Editing an antibody against BvgA

The target is the LuxR-type helix-turn-helix domain of BvgA from Bordetella bronchiseptica: DSTLISVLSNRELTVLQLLAQGMSNKDIADSMFLSNKTVSTYKTRLLQKLNATSLVELIDLAKRNN

The starting antibody Fv, numbered sequentially along each chain, is: VH: EVQLVESGGGLVQPGGSLRLSCAASGFTFRDYFMHWVRQSPGKGLEWVARIYPDDGSTRYADSVKGRFTISADTSKNTAYLQMNSLRAEDTAIYYCSRNRSTYNPSFGYWGQGTLVTVSS VL: DIQMTQSPILLSASVGDRVTITCRASQDIYYLLAWYQQRTNGSPRLLIYSADTLQSGVPSRFSGSRSGTDFTLTISSLQPEDIADYYCQQLGGGRATFGAGTKVEIK

The two are predicted to dock like this:
């Protein structure tokens, strides 16, 4: 739901959407001019903010709400 | 204070070579993506290349691929643009730029630019 | 390749007018869009990042918005110091692509 996604910043939402497209950390980092470490930090924030325990759960959530 | 200072521009004949430098200060150089952007009359802004100094990874615009090489020397906090096989259409002001932050890729800092003129 | 179509090329307006510049991306770029101002003889200056977030030190009369692949920069009340060229820039796909630019002048 949009309410759940609404706690995310534009940058966090962008990373989530790219993950949902099947992109790896490296692909996302290259695409966004960010380091792999930065992308990993975003993924950790997404897991925490969305109360998810895995990447699969994150992607599933993104697909249901986008 | 973040500062970026470009140098190395000048007049060069077609087919020639030139190396630009971007001296950086005020931040941890290896942690930030660095870019070259050029601007010519009538064409506006064109991104040329970028480097991540920490691991040396690079990307290039198609218009310069194979002719230009971006590099960085972390011991000198300096990025370089080696320009070979120069053409008239490479005539431009060349800016270096840095990502706004380690988390945001917008071009947050810019130098004053250095002029490259490619002319017979 | 992601193309950015920026319009108008030239915008003439009076002091105090609300002015709008648009960029359309050829594919979804999410929020990976920035706006820059460049005054005569100056370097570009970041105004808006992440499509709608105002950079520190930029006057609040500037704002950005996104609707799908359409992006808008708005100056709510044009001031004489806003005479400049404006560029959008996409930051996706491992490349940065600038729009062609918009020259803003006071009539």
């Amino acid at each position: 739901d949009s309410t759940l996604i609404s706690v995310l910043s534009n940058r966090e939402l962008t990373v989530l959407q790219l993950l949902a497209q099947g992109m790896s950390n490296k692909d996302i980092a290259d695409s966004m001019f960010l380091s792999n470490k930065t992308v990993s930090t975003y993924k950790t924030r997404l897991l925490q903010k969305l109360n998810a325990t895995s990447l699969v759960e994150l992607i599933d959530l993104a697909k249901r709400n986008n | 204070e973040v500062q970026l200072v470009e140098s190395g521009g000048g007049l060069v004949q077609p087919g020639g070579s030139l190396r630009l430098s971007c001296a950086a200060s005020g931040f941890t150089f290896r942690d930030y993506f660095m870019h070259w952007v050029r601007q010519s009359p009538g064409k506006g802004l064109e991104w040329v290349a970028r480097i991540y100094p920490d691991d040396g990874s690079t990307r290039y615009a198609d218009s310069v691929k194979g002719r230009f090489t971006i590099s960085a020397d972390t011991s000198k906090n300096t990025a370089y643009l080696q320009m070979n096989s120069l053409r008239a259409e490479d005539t431009a002001i060349y800016y270096c730029s840095r990502n706004r932050s380690t988390y945001n890729p917008s071009f947050g800092y810019w130098g004053q630019g250095t002029l490259v003129t490619v002319s017979s | 390749d992601i193309q950015m179509t920026q319009s108008p090329i030239l915008l003439s307006a009076s002091v105090g007018d609300r002015v709008t510049i648009t960029c359309r991306a050829s594919q979804d770029i999410y929020y990976l869009l920035a706006w820059y101002q460049q005054r005569t003889n100056g370097s570009p200056r970041l105004l808006i990042y992440s499509a709608d977030t105002l950079q520190s030190g930029v006057p609040s009369r500037f704002s950005g918005s996104r609707s799908g692949t359409d992006f808008t920069l708005t100056i709510s009340s044009l001031q004489p110091e806003d005479i400049a060229d404006y560029y959008c820039q996409q930051l996706g796909g491992g490349r940065a692509t600038f729009g062609a630019g918009t020259k803003v002048e006071i009539k």

All structures and binding effects here are predicted rather than measured, and they could be mistaken.

If light-chain Tyr30Asn and Arg95Leu are the only changes, does binding stay the same? Result: No, it is predicted to decrease, so the starting antibody remains the working design. Tyr30, in CDR-L1, lies against the target's helical Thr14, Gln17 and Leu18, while Arg95, in CDR-L3, only grazes target Phe33. The mutant cannot be placed reliably. Asparagine may cover the helix poorly, but the two edits cannot be separated.

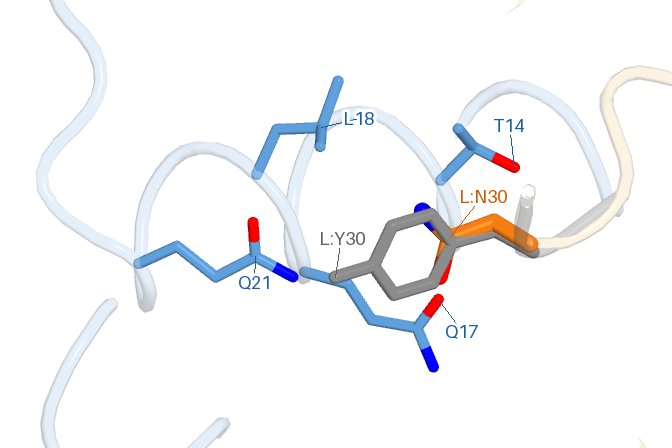
Light-chain Tyr30Asn, with the old side chain gray, the new one orange, and target Thr14, Gln17, Leu18 and Gln21 blue. In every panel, a dashed line is a polar contact in that particular model; the discussion ignores those that don't recur across predictions.

Do light-chain Thr53Ser and Gly93Ser improve binding? Result: No, the prediction is roughly neutral, and neither is kept. Position 53, in CDR-L2, loses a faint contact with target Asn10. Position 93, in CDR-L3, gives up its backbone hydrogen bond to target Ser31, but neighbouring light-chain Gly92 gains one, which may compensate.

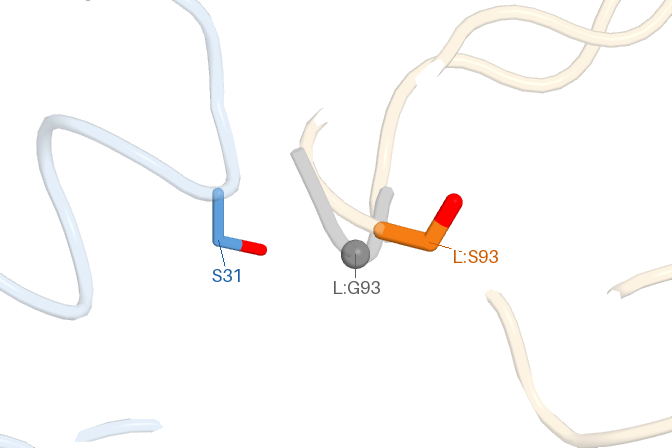
Light-chain Gly93Ser beside target Ser31.

After light-chain Ser50Gly, how well does the antibody bind? Result: About as well as before, by prediction, and the working design stands. This CDR-L2 residue hydrogen-bonds to target Asn10 through its backbone. Glycine does the same, suggesting that the serine side chain adds little.

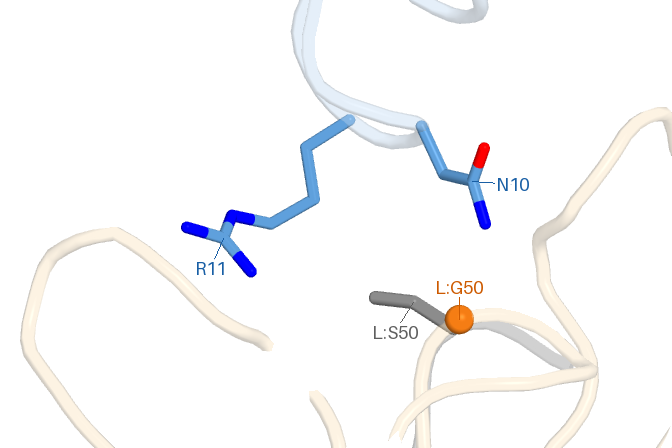
Light-chain Ser50Gly with target Asn10 and Arg11.

What does light-chain Gly93Pro do to affinity? Result: Computed affinity falls sharply, and glycine stays. Its backbone hydrogen-bonds to target Ser31, whereas the mutant has no dependable bound structure. Proline lacks an amide hydrogen and restricts the backbone, and either property could spoil this loop's fit.

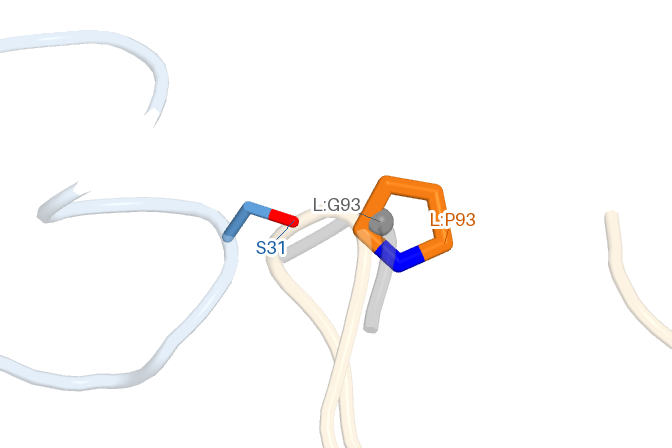
Light-chain Gly93Pro beside target Ser31.

Is the light-chain Leu32Phe mutant better than the working design, worse, or the same? Result: It is predicted to be worse and is set aside. Leu32, in CDR-L1, nestles against target Thr14 and Met32. A rigid ring may be too bulky here, although the mutant's placement is too uncertain to show a clash.

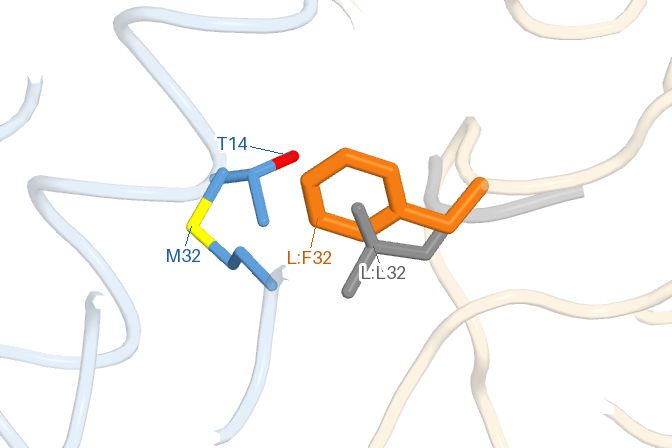
Light-chain Leu32Phe with target Thr14 and Met32.

True or false: with heavy-chain Asn99Glu, the antibody binds less well than the working design? Result: True, predicted binding is far weaker, so asparagine stays. From CDR-H3, it hydrogen-bonds to the backbone of target Phe33. No trustworthy complex emerges with glutamate, which is longer, charged and unable to donate a side-chain hydrogen bond, so it plausibly cannot fill that role.

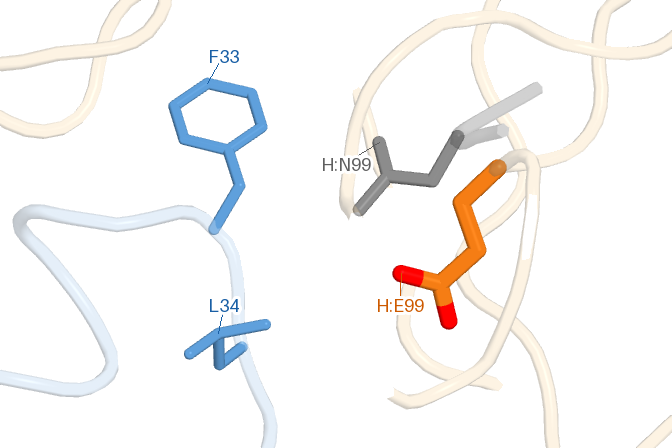
Heavy-chain Asn99Glu with target Phe33 and Leu34.

If light-chain Gly93Arg is the only difference, does binding stay the same? Result: Yes, it is expected to be about the same, and the edit is not kept. Arginine still bonds to target Ser31 through its backbone. Elsewhere, heavy-chain Arg59 gains a salt bridge to target Asp30, while heavy-chain Phe107 and light-chain Leu91 lose their packing against target Phe33. These shifts may cancel. Since a large side chain fits here, proline's problem is probably its backbone.

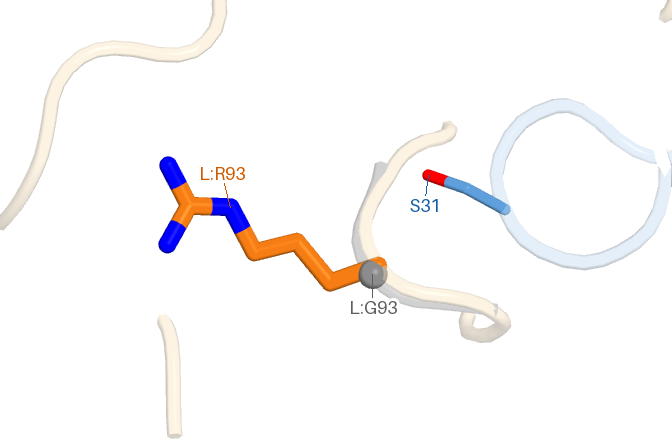
Light-chain Gly93Arg beside target Ser31.

Does heavy-chain Phe33Arg improve binding? Result: No, it makes predicted binding much worse and is dropped. This CDR-H1 ring rests on the target's own Phe33 and on Leu34, a hydrophobic stretch of loop. The mutant's contacts are uncertain, but a charged side chain is probably a poor partner for that surface.

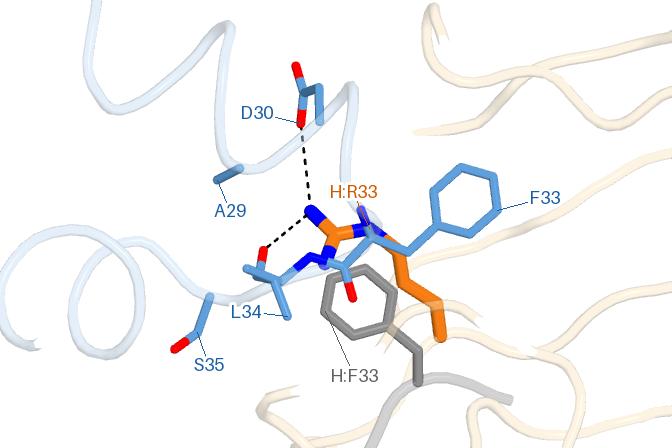
Heavy-chain Phe33Arg with target Ala29, Asp30, Phe33, Leu34 and Ser35.

How well does the antibody bind after heavy-chain Phe33Val? Result: Far less well, by prediction, so phenylalanine stays. Again no reliable complex emerges. Valine is hydrophobic but probably too short to cover target Phe33 and Leu34. Together with arginine, it suggests that this position needs both size and a nonpolar face.

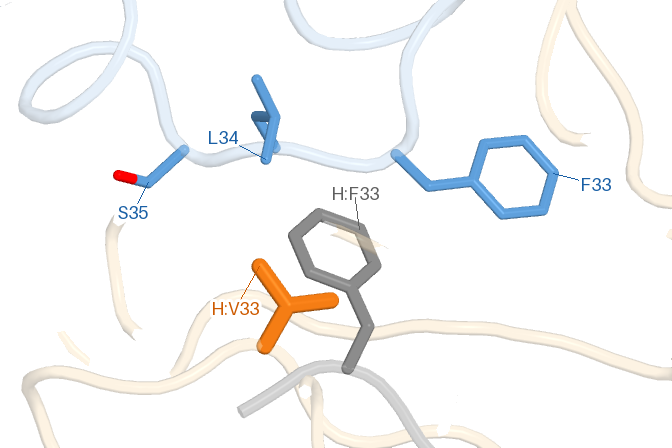
Heavy-chain Phe33Val with target Phe33, Leu34 and Ser35.

What effect does heavy-chain Asn104Asp have on affinity? Result: Predicted affinity increases, and the edit enters the working design. Asn104, in CDR-H3, already lies against Arg11 on a target helix. Aspartate keeps that packing and adds a salt bridge. The likely benefit is a complementary charge delivered with almost no change in shape.

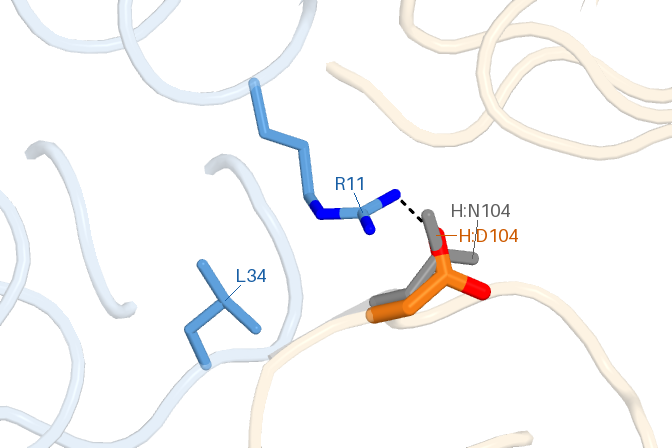
Heavy-chain Asn104Asp with target Arg11 and Leu34.

Is the mutant with heavy-chain Tyr103Met and light-chain Thr53Ser better, worse, or the same? Result: It is computed to be better, and both edits are carried forward. In CDR-H3, methionine keeps tyrosine's backbone hydrogen bonds to target Arg11 and Tyr42, and its packing against Thr38, Thr41 and Tyr42. Light-chain position 53 loses its slight touch on target Asn10, and heavy-chain Pro105 gains contact with target Leu34. Flexible methionine may let the loop settle, but the contacts offer little explanation, and neither edit is tested alone.

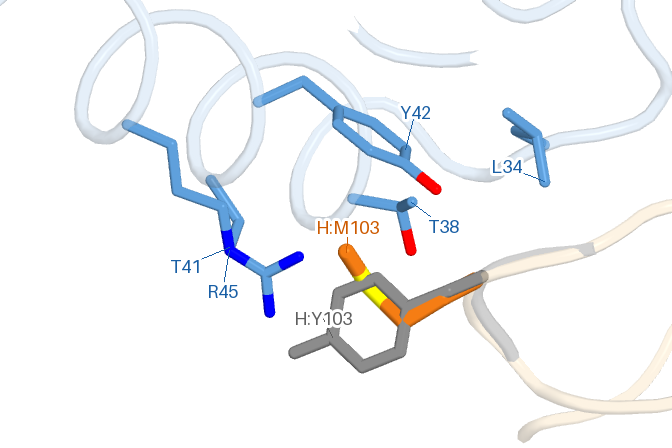
Heavy-chain Tyr103Met with target Leu34, Thr38, Thr41, Tyr42 and Arg45.

True or false: light-chain Gly92Phe weakens binding? Result: False, predicted binding improves, and the working design takes the edit. Glycine scarcely reaches target Ser31, whereas phenylalanine extends from CDR-L3 onto both Ser31 and Leu18, probably burying more nonpolar surface. The heavy chain shifts too. Its Arg50 trades packing against target Phe33 for a salt bridge to Asp30, its Ser101 gains packing and a backbone hydrogen bond with target Ser35, and its Thr102 and Met103 let go of target Thr38.

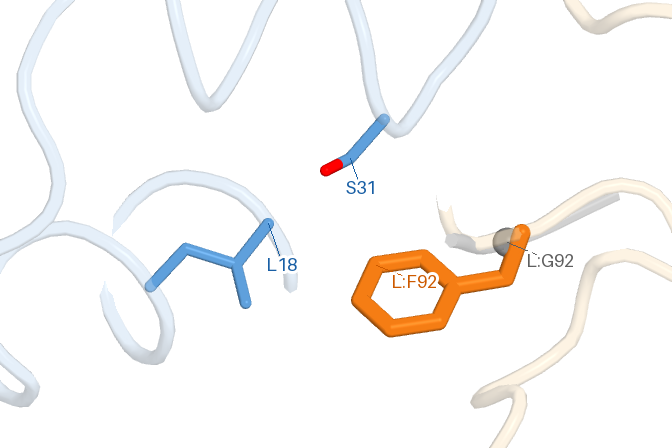
Light-chain Gly92Phe with target Leu18 and Ser31.

If light-chain Tyr31Ile and Phe92Gly are the only differences from the working design, is binding unchanged? Result: No, it is predicted to drop greatly, and neither edit is kept. Tyr31, in CDR-L1, covers target Asn10, Arg11 and Thr14, but isoleucine reaches only Asn10. Glycine at 92 surrenders the packing against target Leu18 and Ser31. Heavy-chain Ser101 also stops packing against target Ser35, and heavy-chain Thr102 loses its hydrogen bond to target Arg11. Undoing Phe92 probably explains part of the drop, and losing the tyrosine may add to it.

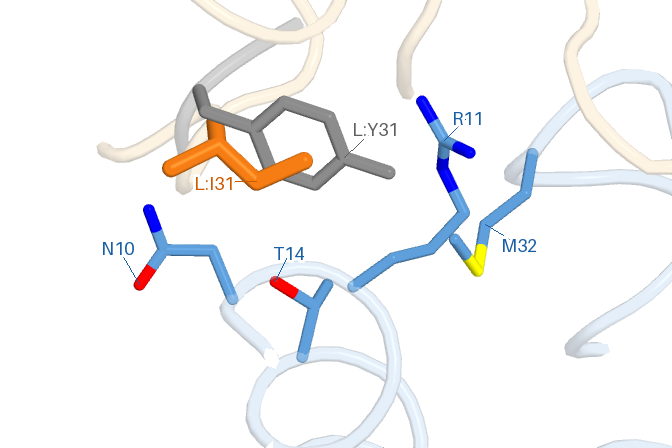
Light-chain Tyr31Ile with target Asn10, Arg11, Thr14 and Met32.

Do light-chain Leu32Thr and Leu91Asp improve binding? Result: No, modelled binding worsens, and both leucines stay. Leu32 rests on target Met32, while threonine only brushes Arg11, Thr14 and Met32. Position 91, in CDR-L3, exchanges packing against target Phe33 for a salt bridge to Arg11. The heavy chain gains contacts with target Phe33, Ser35 and Thr38, but loses its Arg50 salt bridge to target Asp30 and its hydrogen bonds to the backbones of target Phe33 and Ser35. The new charge pair apparently does not repay these losses.

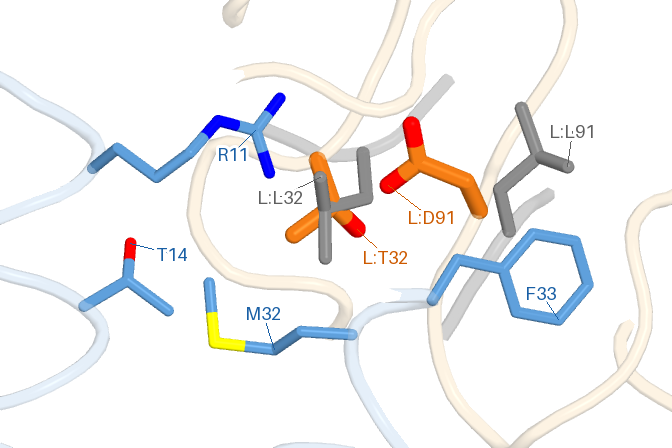
Light-chain Leu91Asp and Leu32Thr with target Arg11, Thr14, Met32 and Phe33.

After heavy-chain Arg50Tyr and light-chain Tyr30Gly, how well does the antibody bind? Result: It is expected to bind far less well, and the working design stands. Heavy-chain position 50, in CDR-H2, swaps its salt bridge to target Asp30 for packing against target Phe33. Light-chain Tyr30 covers target Thr14, Gln17 and Leu18 and hydrogen-bonds to Gln21, whereas glycine merely skims Thr14. Heavy-chain Asp55 and Ser57 pick up target Lys26, but heavy-chain Arg59 also loses target Asp30, and contacts around target Arg11 rearrange. Either the uncovered helix or the lost salt bridges could be responsible, or both.

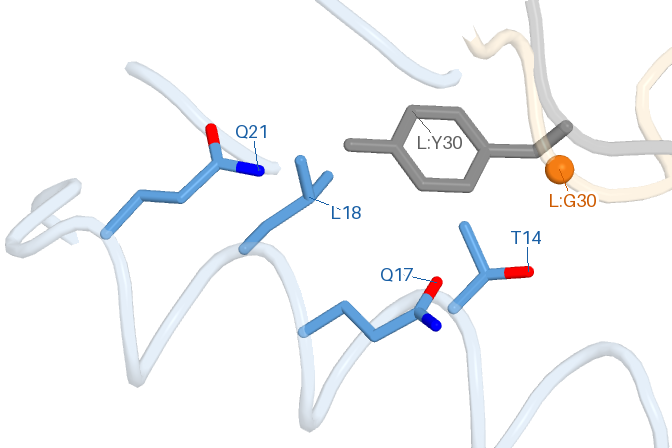
Light-chain Tyr30Gly with target Thr14, Gln17, Leu18 and Gln21.

The best design overall carries heavy-chain Tyr103Met and Asn104Asp with light-chain Thr53Ser and Gly92Phe. It is predicted to bind far better than the starting antibody, and its interface is modelled with confidence.

Its sequence is: VH: EVQLVESGGGLVQPGGSLRLSCAASGFTFRDYFMHWVRQSPGKGLEWVARIYPDDGSTRYADSVKGRFTISADTSKNTAYLQMNSLRAEDTAIYYCSRNRSTMDPSFGYWGQGTLVTVSS VL: DIQMTQSPILLSASVGDRVTITCRASQDIYYLLAWYQQRTNGSPRLLIYSADSLQSGVPSRFSGSRSGTDFTLTISSLQPEDIADYYCQQLFGGRATFGAGTKVEIK

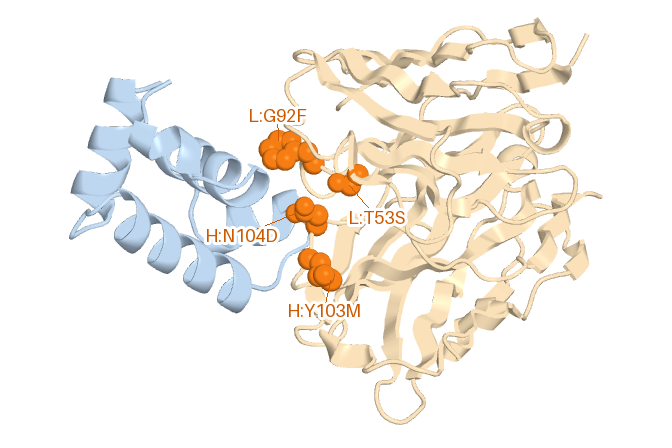
The final complex, with the target pale blue, the antibody pale orange, and side chains that differ from the start as orange spheres.

So what does this target want from a binder? Around its Met32, Phe33 and Leu34, the predictions favor fitted nonpolar side chains: an aromatic ring at heavy-chain 33 and leucine at light-chain 32 and, less certainly, 91. Heavy-chain Asn99 supplies a neutral hydrogen bond to the backbone there. Along the target helix from Asn10 to Gln21, they favor light-chain aromatics, with direct evidence for Phe92 and evidence from paired edits for Tyr30 and Tyr31. They also favor aspartate at heavy-chain 104 opposite target Arg11, and the final model pairs heavy-chain Arg50 and Arg59 with target Asp30. Heavy-chain Met103 and light-chain Ser53 are supported only as a pair.

Light-chain 50 and 93 make contact through their backbones and tolerate some change. The predictions argue against proline at light-chain 93, a bulky ring at light-chain 32, glutamate at heavy-chain 99, shrinking the aromatics that cover the helix and the hydrophobic loop, and trading nonpolar packing at target Phe33 for a charged side chain at heavy-chain 33 or, probably, light-chain 91.